Scientist: The target is a bacterial DUF4258 domain-containing protein: MSRDKKQGHEMGWTTVVWNDDPQDGNIEHVEQHGLTVEEVEHVLSDFDRMEVSRRSGLPIIFGFLPDGRRVAVVIEEFDDSTVYPVTAFEVRV

The starting minibinder is: NLEYLWIQIRLQIRRHPRFLRRVREDPKHAPEELRRLARNASGFDPELARELEELAEEAEGMSPEEAIEAAERFLEKLEAKLEEYEEMRERERQ

Structure prediction before any mutation:
């Protein structure tokens, strides 16, 4: 499988799980990096690359926001249609 | 509504390793941690929330080792609940 050729719409995720718990939630994690829920969901729906994190073993997806920032999202797939964003951060182009 | 319940039980299971780490780091707070888990559960599974509240009350007198063992037994209950929801969910989707 070519990691450079995966696109978000081909994964078929219909549900993105957000948890607002201040200790265990993922909203706090992405906001600490200056990203919003909407921006992360944009990347999940429109990414161009997927890799496996060497540190965690989880998938990392990469995409561009409409404003030109490149964003990585570490995910956990609950099933074929449901994804939990673990964290997200801006990366260099 | 099985999708919602399924999501919530998976989130509860996901919280479990951090819960154990926090209890190991500061065992005197095990009852507070269990009550926090109970509050999370009360929004989707009142029976699970009651079980967590009972465990929190028992934990008031537990050693750190005892609290960890009780939490591990509770993880088994969570996993069984997940299997139940997945079975029901699969029947509904087919």
């Amino acid at each position: 499988m070519s990691r450079d050729k995966k696109q978000g719409h081909e994964m078929g995720w219909t549900t993105v799980v957000w948890n607002d718990d201040p200790q265990d939630g993922n909203i706090e994690h992405v906001e600490q990096h200056g990203l919003t829920v909407e921006e992360v969901e944009h990347v999940l729906s429109d990414f161009d690359r997927m890799e496996v994190s060497r540190r965690s073993g989880l998938p990392i997806i990469f995409g561009f926001l409409p404003d030109g920032r490149r964003v990585a999202v570490v995910i956990e797939e609950f099933d074929d249609s449901t994804v939990y964003p673990v964290t997200a951060f801006e990366v260099r182009v | 509504n099985l999708e919602y319940l399924w999501i919530q039980i998976r989130l509860q299971i996901r919280r479990h390793p951090r819960f154990l780490r926090r209890v190991r780091e500061d065992p005197k707070h095990a009852p507070e941690e269990l009550r926090r888990l109970a509050r999370n559960a009360s929004g989707f599974d009142p029976e699970l929330a009651r079980e967590l509240e009972e465990l929190a009350e028992e934990a008031e007198g537990m050693s750190p080792e005892e609290a960890i063992e009780a939490a591990e037994r509770f993880l088994e209950k969570l996993e069984a609940k997940l299997e139940e929801y997945e079975e029901m969910r699969e029947r509904e989707r087919q």

Every structure and effect here comes from comparing computed predictions, not from measurement.

Is a candidate with the binder mutations Arg10His and Arg15Ser predicted to bind more strongly?

Colleague: Yes, more strongly. Both positions lie in the binder's first helix. His10 rests against target Phe78, as the arginine does. Arg15 only grazes target Asn19 and Asp24, whereas Ser15 settles against Asp24. A small side chain may fit better there, but either mutation could account for the gain. Both carry forward.

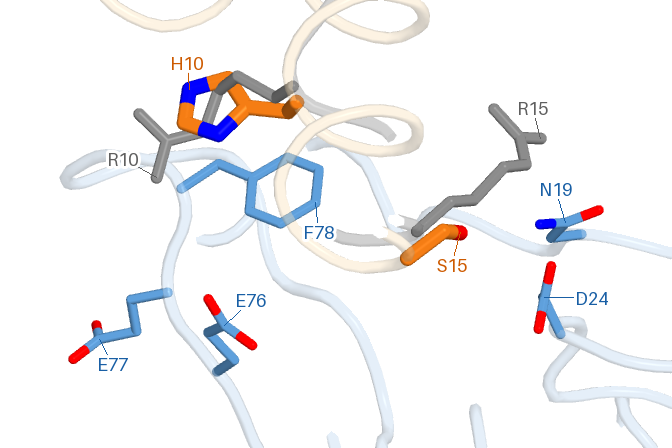
Arg10His and Arg15Ser near target Asn19, Asp24 and Phe78, with old side chains gray, new ones orange and target residues blue. Only one of the repeated predictions is pictured each time, with dashes for its possible hydrogen bonds; some don't hold up in repeat predictions, and the text doesn't count them.

Scientist: Is a candidate adding Arg36Ala and Arg89Gly worth synthesizing for tighter binding?

Colleague: No, it is predicted to bind worse, so neither stays. Arg36, in the binder's second helix, forms salt bridges with target Asp21 and Asp24, and Arg89, in the fourth, pairs with target Asp79. The small, neutral replacements lose these links, and binder Ser15 and Arg22 also let go of Asp24. Leaving those acids without partners probably explains the decline.

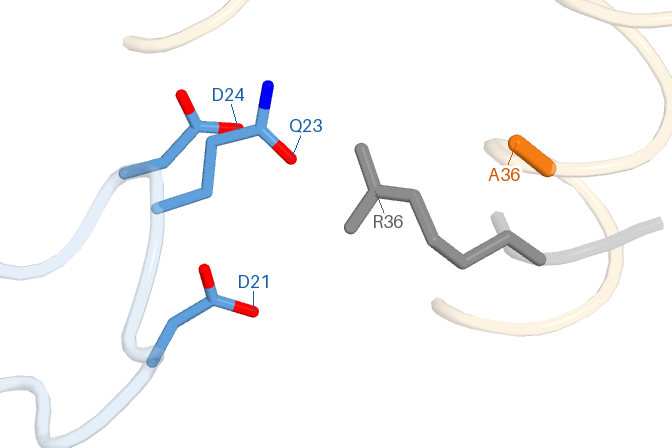
Arg36Ala beside target Asp21, Gln23 and Asp24.

Scientist: Which should bind more tightly, the best design so far or a candidate with Trp6Tyr, His10Arg and Ser15Arg?

Colleague: The best design so far, by a wide predicted margin. Binder Trp6 lies against target Phe78, Asp79 and Thr82, while the smaller tyrosine offers just a hydrogen bond to Asp79. The other mutations undo the earlier gain's substitutions: Arg10 keeps Phe78 and bonds to its backbone, but Arg15 only skims target Asn19 and Asp24. Losing tryptophan's broad ring may add to the cost.

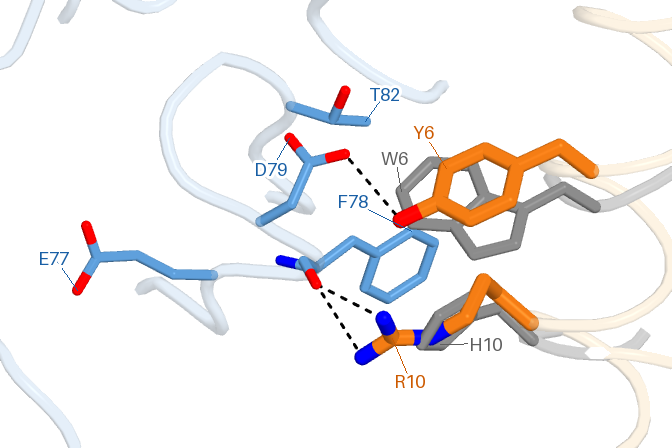
Trp6Tyr and His10Arg with target Phe78, Asp79 and Thr82.

Scientist: Where does a candidate with Ile7Tyr, Arg14Met and Arg18Lys land relative to the best design so far?

Colleague: Far below it in the predictions. Before these first-helix mutations, Ile7 touches target Val17, Arg14 pairs with target Glu76 and leans on Tyr84, and Arg18 brushes target Gln23 and Asp24. The candidate cannot be placed reliably on the target, so its contacts are unknown. Crowding at position 7 or lost charge at 14 are only possibilities.

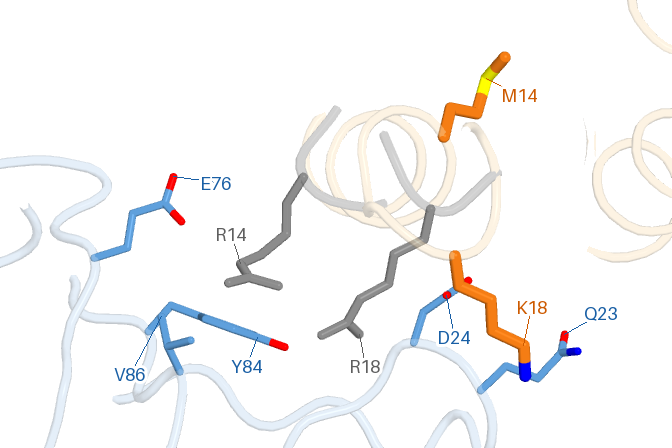
Arg18Lys and Arg14Met laid onto the earlier design's pose, near target Asp24, Glu76 and Tyr84.

Scientist: Tighter or looser binding after Arg14Phe and Ser15Asn?

Colleague: Much looser, as modelled. Binder Phe14 touches target Glu76, Tyr84 and Val86, but cannot replace arginine's salt bridge to Glu76. Binder Asn15 stays against target Asp24 and adds a hydrogen bond to its backbone. The missing charge pair is a plausible cause, though the larger side chain at 15 may contribute.

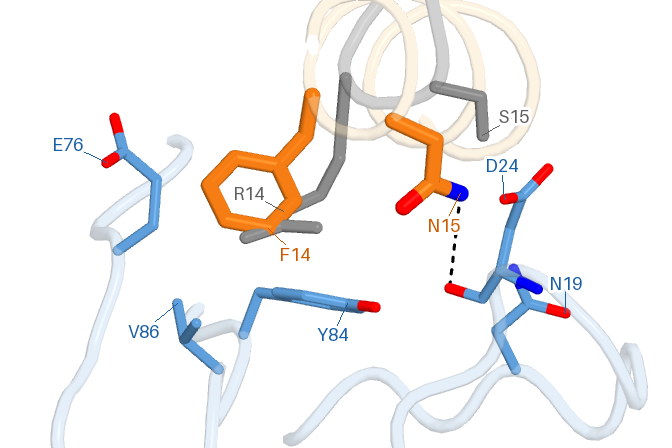
Arg14Phe and Ser15Asn with target Asp24, Glu76, Tyr84 and Val86.

Scientist: Do Leu2Ile and Arg18Asn make a stronger binder?

Colleague: Yes, the prediction is stronger, and both carry forward. Position 2, at the start of the binder's first helix, has no lasting target contact either way. Asn18 replaces arginine's glancing touch with a hydrogen bond to target Asp24. The short amide may suit that spot, although its effect isn't isolated.

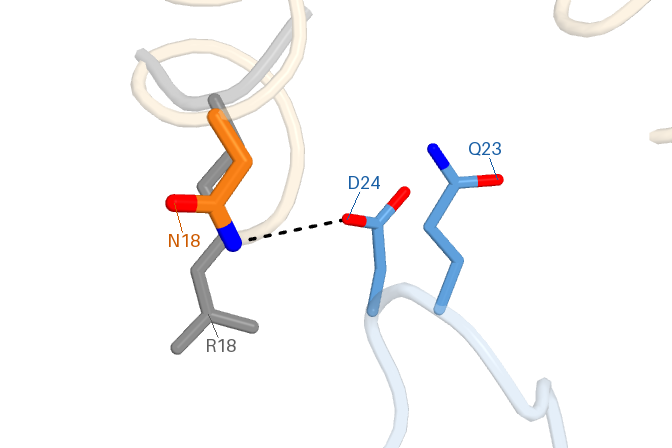
Arg18Asn beside target Gln23 and Asp24.

Scientist: Would a candidate with Pro17Arg, Arg21Glu and Arg91Ala be worth making?

Colleague: Likely so, since predicted binding improves, making this the best design so far. Positions 17 and 21 in the first helix and 91 in the fourth don't engage the target before or after. Elsewhere, hydrogen bonds appear from binder Ser15 to target Asp24 and from binder Glu33 to target Gln23. The benefit may be indirect, perhaps a shift in the helix once proline is gone.

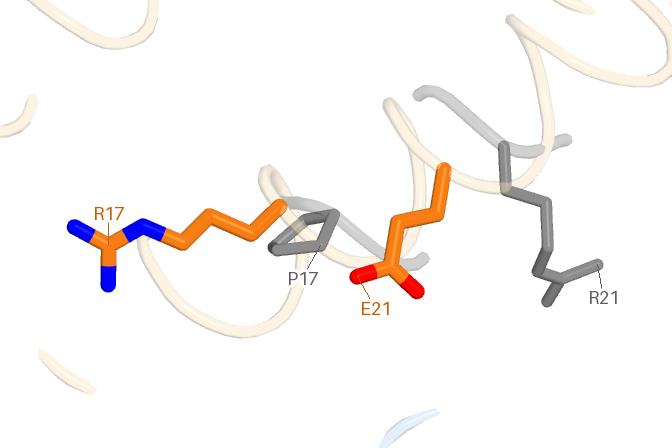
Pro17Arg and Arg21Glu, with no target residue close enough to draw.

Scientist: Compare a candidate carrying Glu33Asp and Glu83Ala with the best design so far. Which binds more tightly?

Colleague: Neither; their predictions look equivalent, so the design stays as it is. In the binder's second helix, the shorter Asp33 loses the hydrogen bond to target Gln23, which suggests that bond matters little. Position 83, in the fourth helix, has no stable target contact with either side chain.

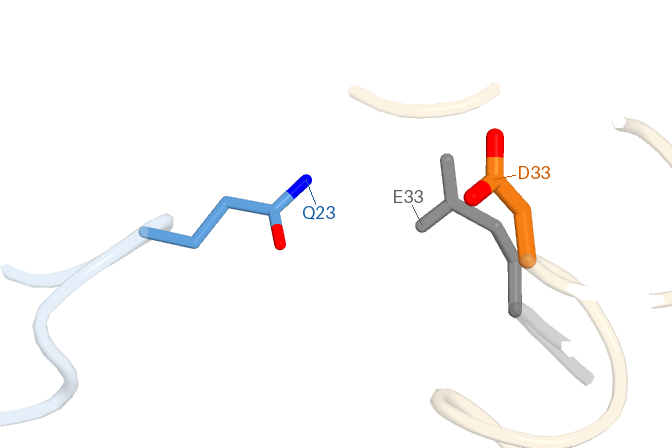
Glu33Asp near target Gln23.

Scientist: Where do Ile9Met and Ala71Gly put the design?

Colleague: On par in predicted binding, and neither is kept. These positions, in the binder's first and fourth helices, stay out of the interface in both versions, which may be why the swaps are tolerated.

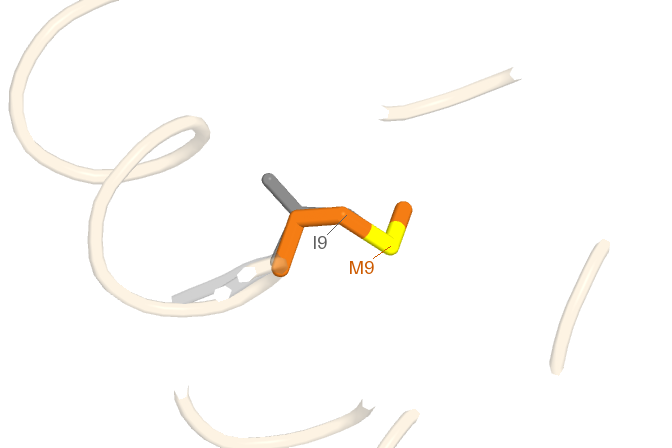
Ile9Met, with no target residue near enough to show.

Scientist: Is binding tighter or looser with His10Ala, Ser15Arg and Arg36Glu?

Colleague: It is predicted to be far looser. Binder Ala10 still touches target Phe78, and Arg15 trades serine's hold on target Asp24 for a salt bridge to Asp21. Binder Glu36 loses arginine's bridges to both acids and its contact with target Gln23, which also parts from binder Glu33. Reversing a charge beside this acidic loop is a likely cost, though the mutations can't be separated.

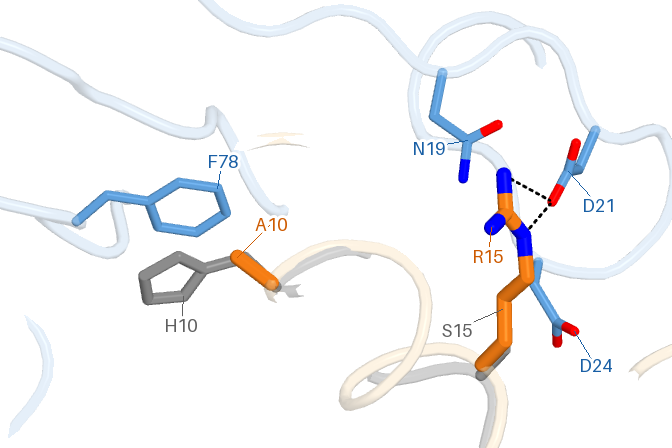
Ser15Arg and His10Ala with target Asp21, Asp24 and Phe78.

Scientist: Is the candidate with Trp6Leu, Arg22Gln and Arg36Lys a stronger binder?

Colleague: No, it is modelled as much weaker. Binder Lys36 preserves the salt bridges to target Asp21 and Asp24 and hydrogen-bonds to Gln23. In the first helix, however, Leu6 gives up target Phe78, Asp79 and Thr82, while Gln22 loses target Gln23 and the bridge to Asp24. Binder Asn18 also loses its hydrogen bond, and binder Glu3 comes near the similarly charged Asp79. The contacts point more toward positions 6 and 22 than toward the lysine.

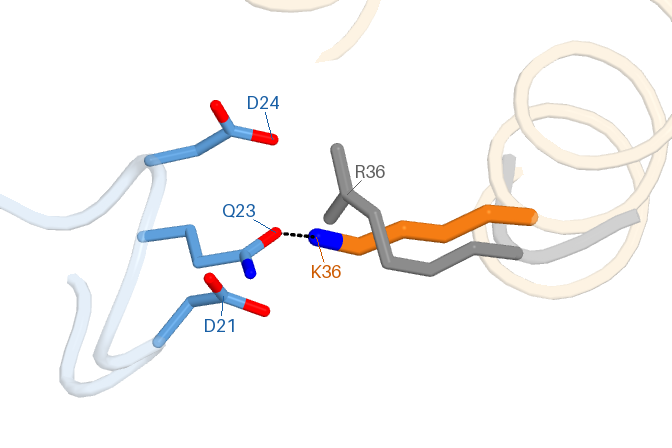
Arg36Lys beside target Asp21, Gln23 and Asp24.

Scientist: If I want tighter binding, should I synthesize a candidate with Arg14Glu and Arg22Trp?

Colleague: No, it is expected to bind worse. Binder Glu14 puts a negative charge by target Glu76, replacing arginine's salt bridge and its contact with Tyr84. Binder Trp22 keeps neither target Gln23 nor Asp24, and binder Glu33 now sits close to Asp24. Exchanging attraction for repulsion probably hurts.

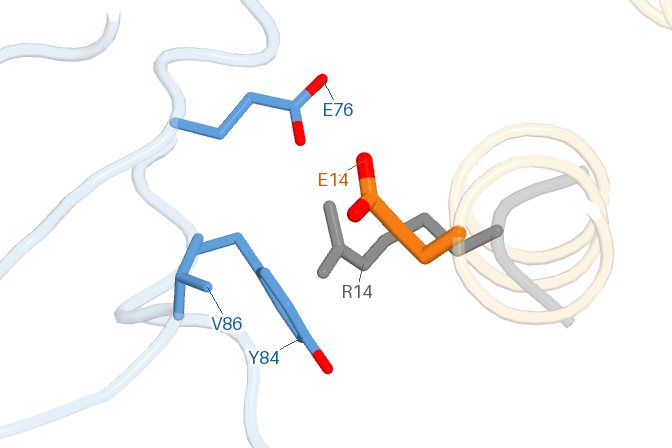
Arg14Glu with target Glu76, Tyr84 and Val86.

Scientist: Which holds the target more tightly, a candidate with Leu11Phe and Arg89Gln or the best design so far?

Colleague: The best design so far, according to the predictions. Leu11, in the binder's first helix, nestles against target Val17, Asn19 and Tyr84, and phenylalanine also reaches Trp18 and Phe78. Meanwhile, the binder's neutral Gln89 loses the salt bridge to target Asp79. The larger ring may fit poorly, or simply fail to make up for that loss.

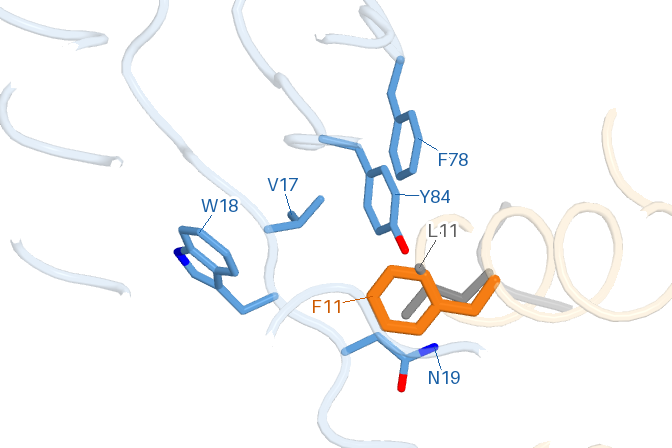
Leu11Phe among target Val17, Trp18, Asn19, Phe78 and Tyr84.

Scientist: How does a candidate with Asn18Asp and Arg89Gln rank against the best design so far?

Colleague: Below it in predicted binding. Binder Asp18 replaces a hydrogen bond to target Asp24 with a nearby like charge, and Gln89 again loses target Asp79. Both candidates carrying Arg89Gln fall short, hinting that its bridge matters, but repulsion at 18 could also be responsible here.

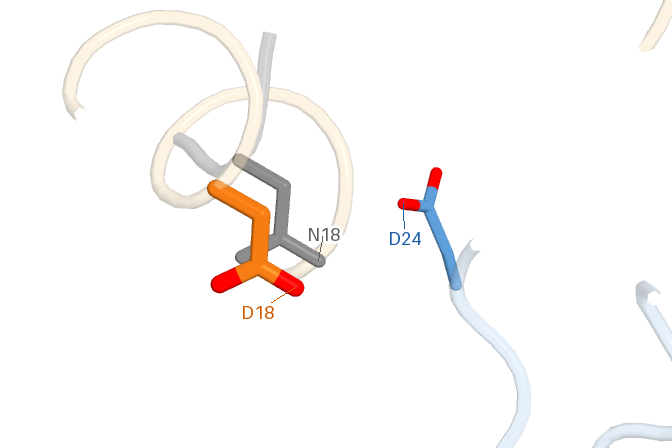
Asn18Asp beside target Asp24.

Scientist: Tighter or looser after Ile9Met, Leu20Ile and Glu33Asp?

Colleague: Neither, really, as computed, so none is adopted. Positions 9 and 20 in the binder's first helix remain off the interface. Binder Asp33 only grazes target Gln23, again suggesting that glutamate's hydrogen bond is dispensable.

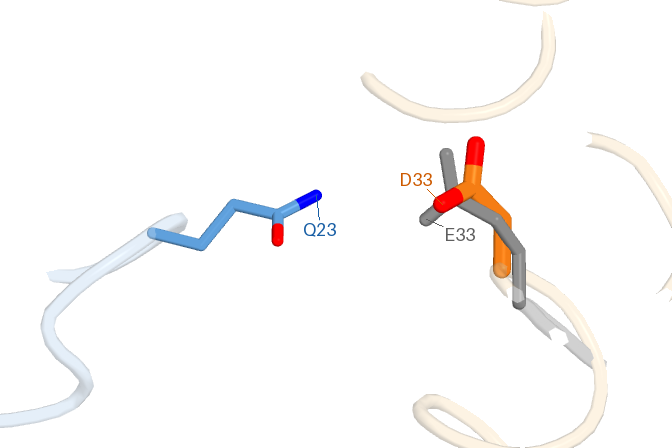
Glu33Asp with target Gln23.

Scientist: Do Glu87Arg and Glu92Ala strengthen binding?

Colleague: No, the candidate is predicted to bind about as well, and isn't kept. Neither fourth-helix position holds the target before or after. Making the binder more positive seems to offer little when the new charge has no partner.

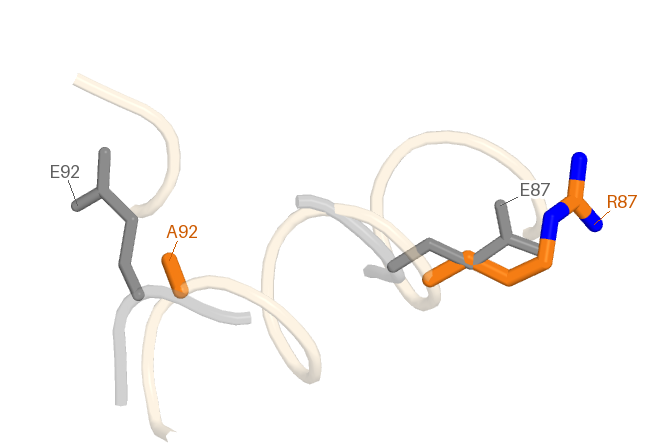
Glu87Arg and Glu92Ala, with no target residue within drawing range.

Scientist: Which design is best overall?

Colleague: The one combining Leu2Ile, Arg10His, Arg15Ser, Pro17Arg, Arg18Asn, Arg21Glu and Arg91Ala. Its predicted binding is far better than the starting design's, and its interface is modelled with confidence.

Its sequence is: NIEYLWIQIHLQIRSHRNFLERVREDPKHAPEELRRLARNASGFDPELARELEELAEEAEGMSPEEAIEAAERFLEKLEAKLEEYEEMREAERQ

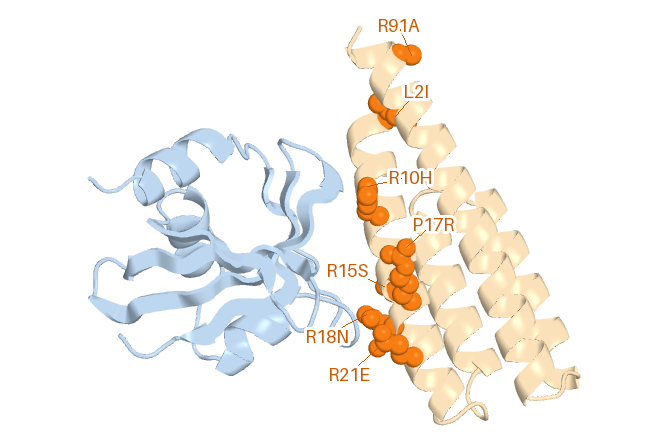
The whole final complex, with the target pale blue, the binder pale orange and side chains that differ from the start as orange spheres.

Scientist: What does this target want from a binder?

Colleague: The predictions favor a close fit against its strands, with positive charges placed at its acids. On the binder, that means a broad ring like Trp6 over target Phe78, Asp79 and Thr82, His10 beside Phe78, and aliphatic Ile7 and Leu11 against target Val17. Binder Arg14 and Arg89 pair with target Glu76 and Asp79, respectively.

At the target's acidic loop, they favor binder Arg36 bridging Asp21 and Asp24, with binder Arg22 and the small, neutral hydrogen-bonders Ser15 and Asn18 also meeting Asp24.

They argue against shrinking Trp6, enlarging Ser15, neutralizing or reversing those arginines, or putting an acid at binder position 18. Because every candidate combines mutations, each preference for an individual position remains an inference.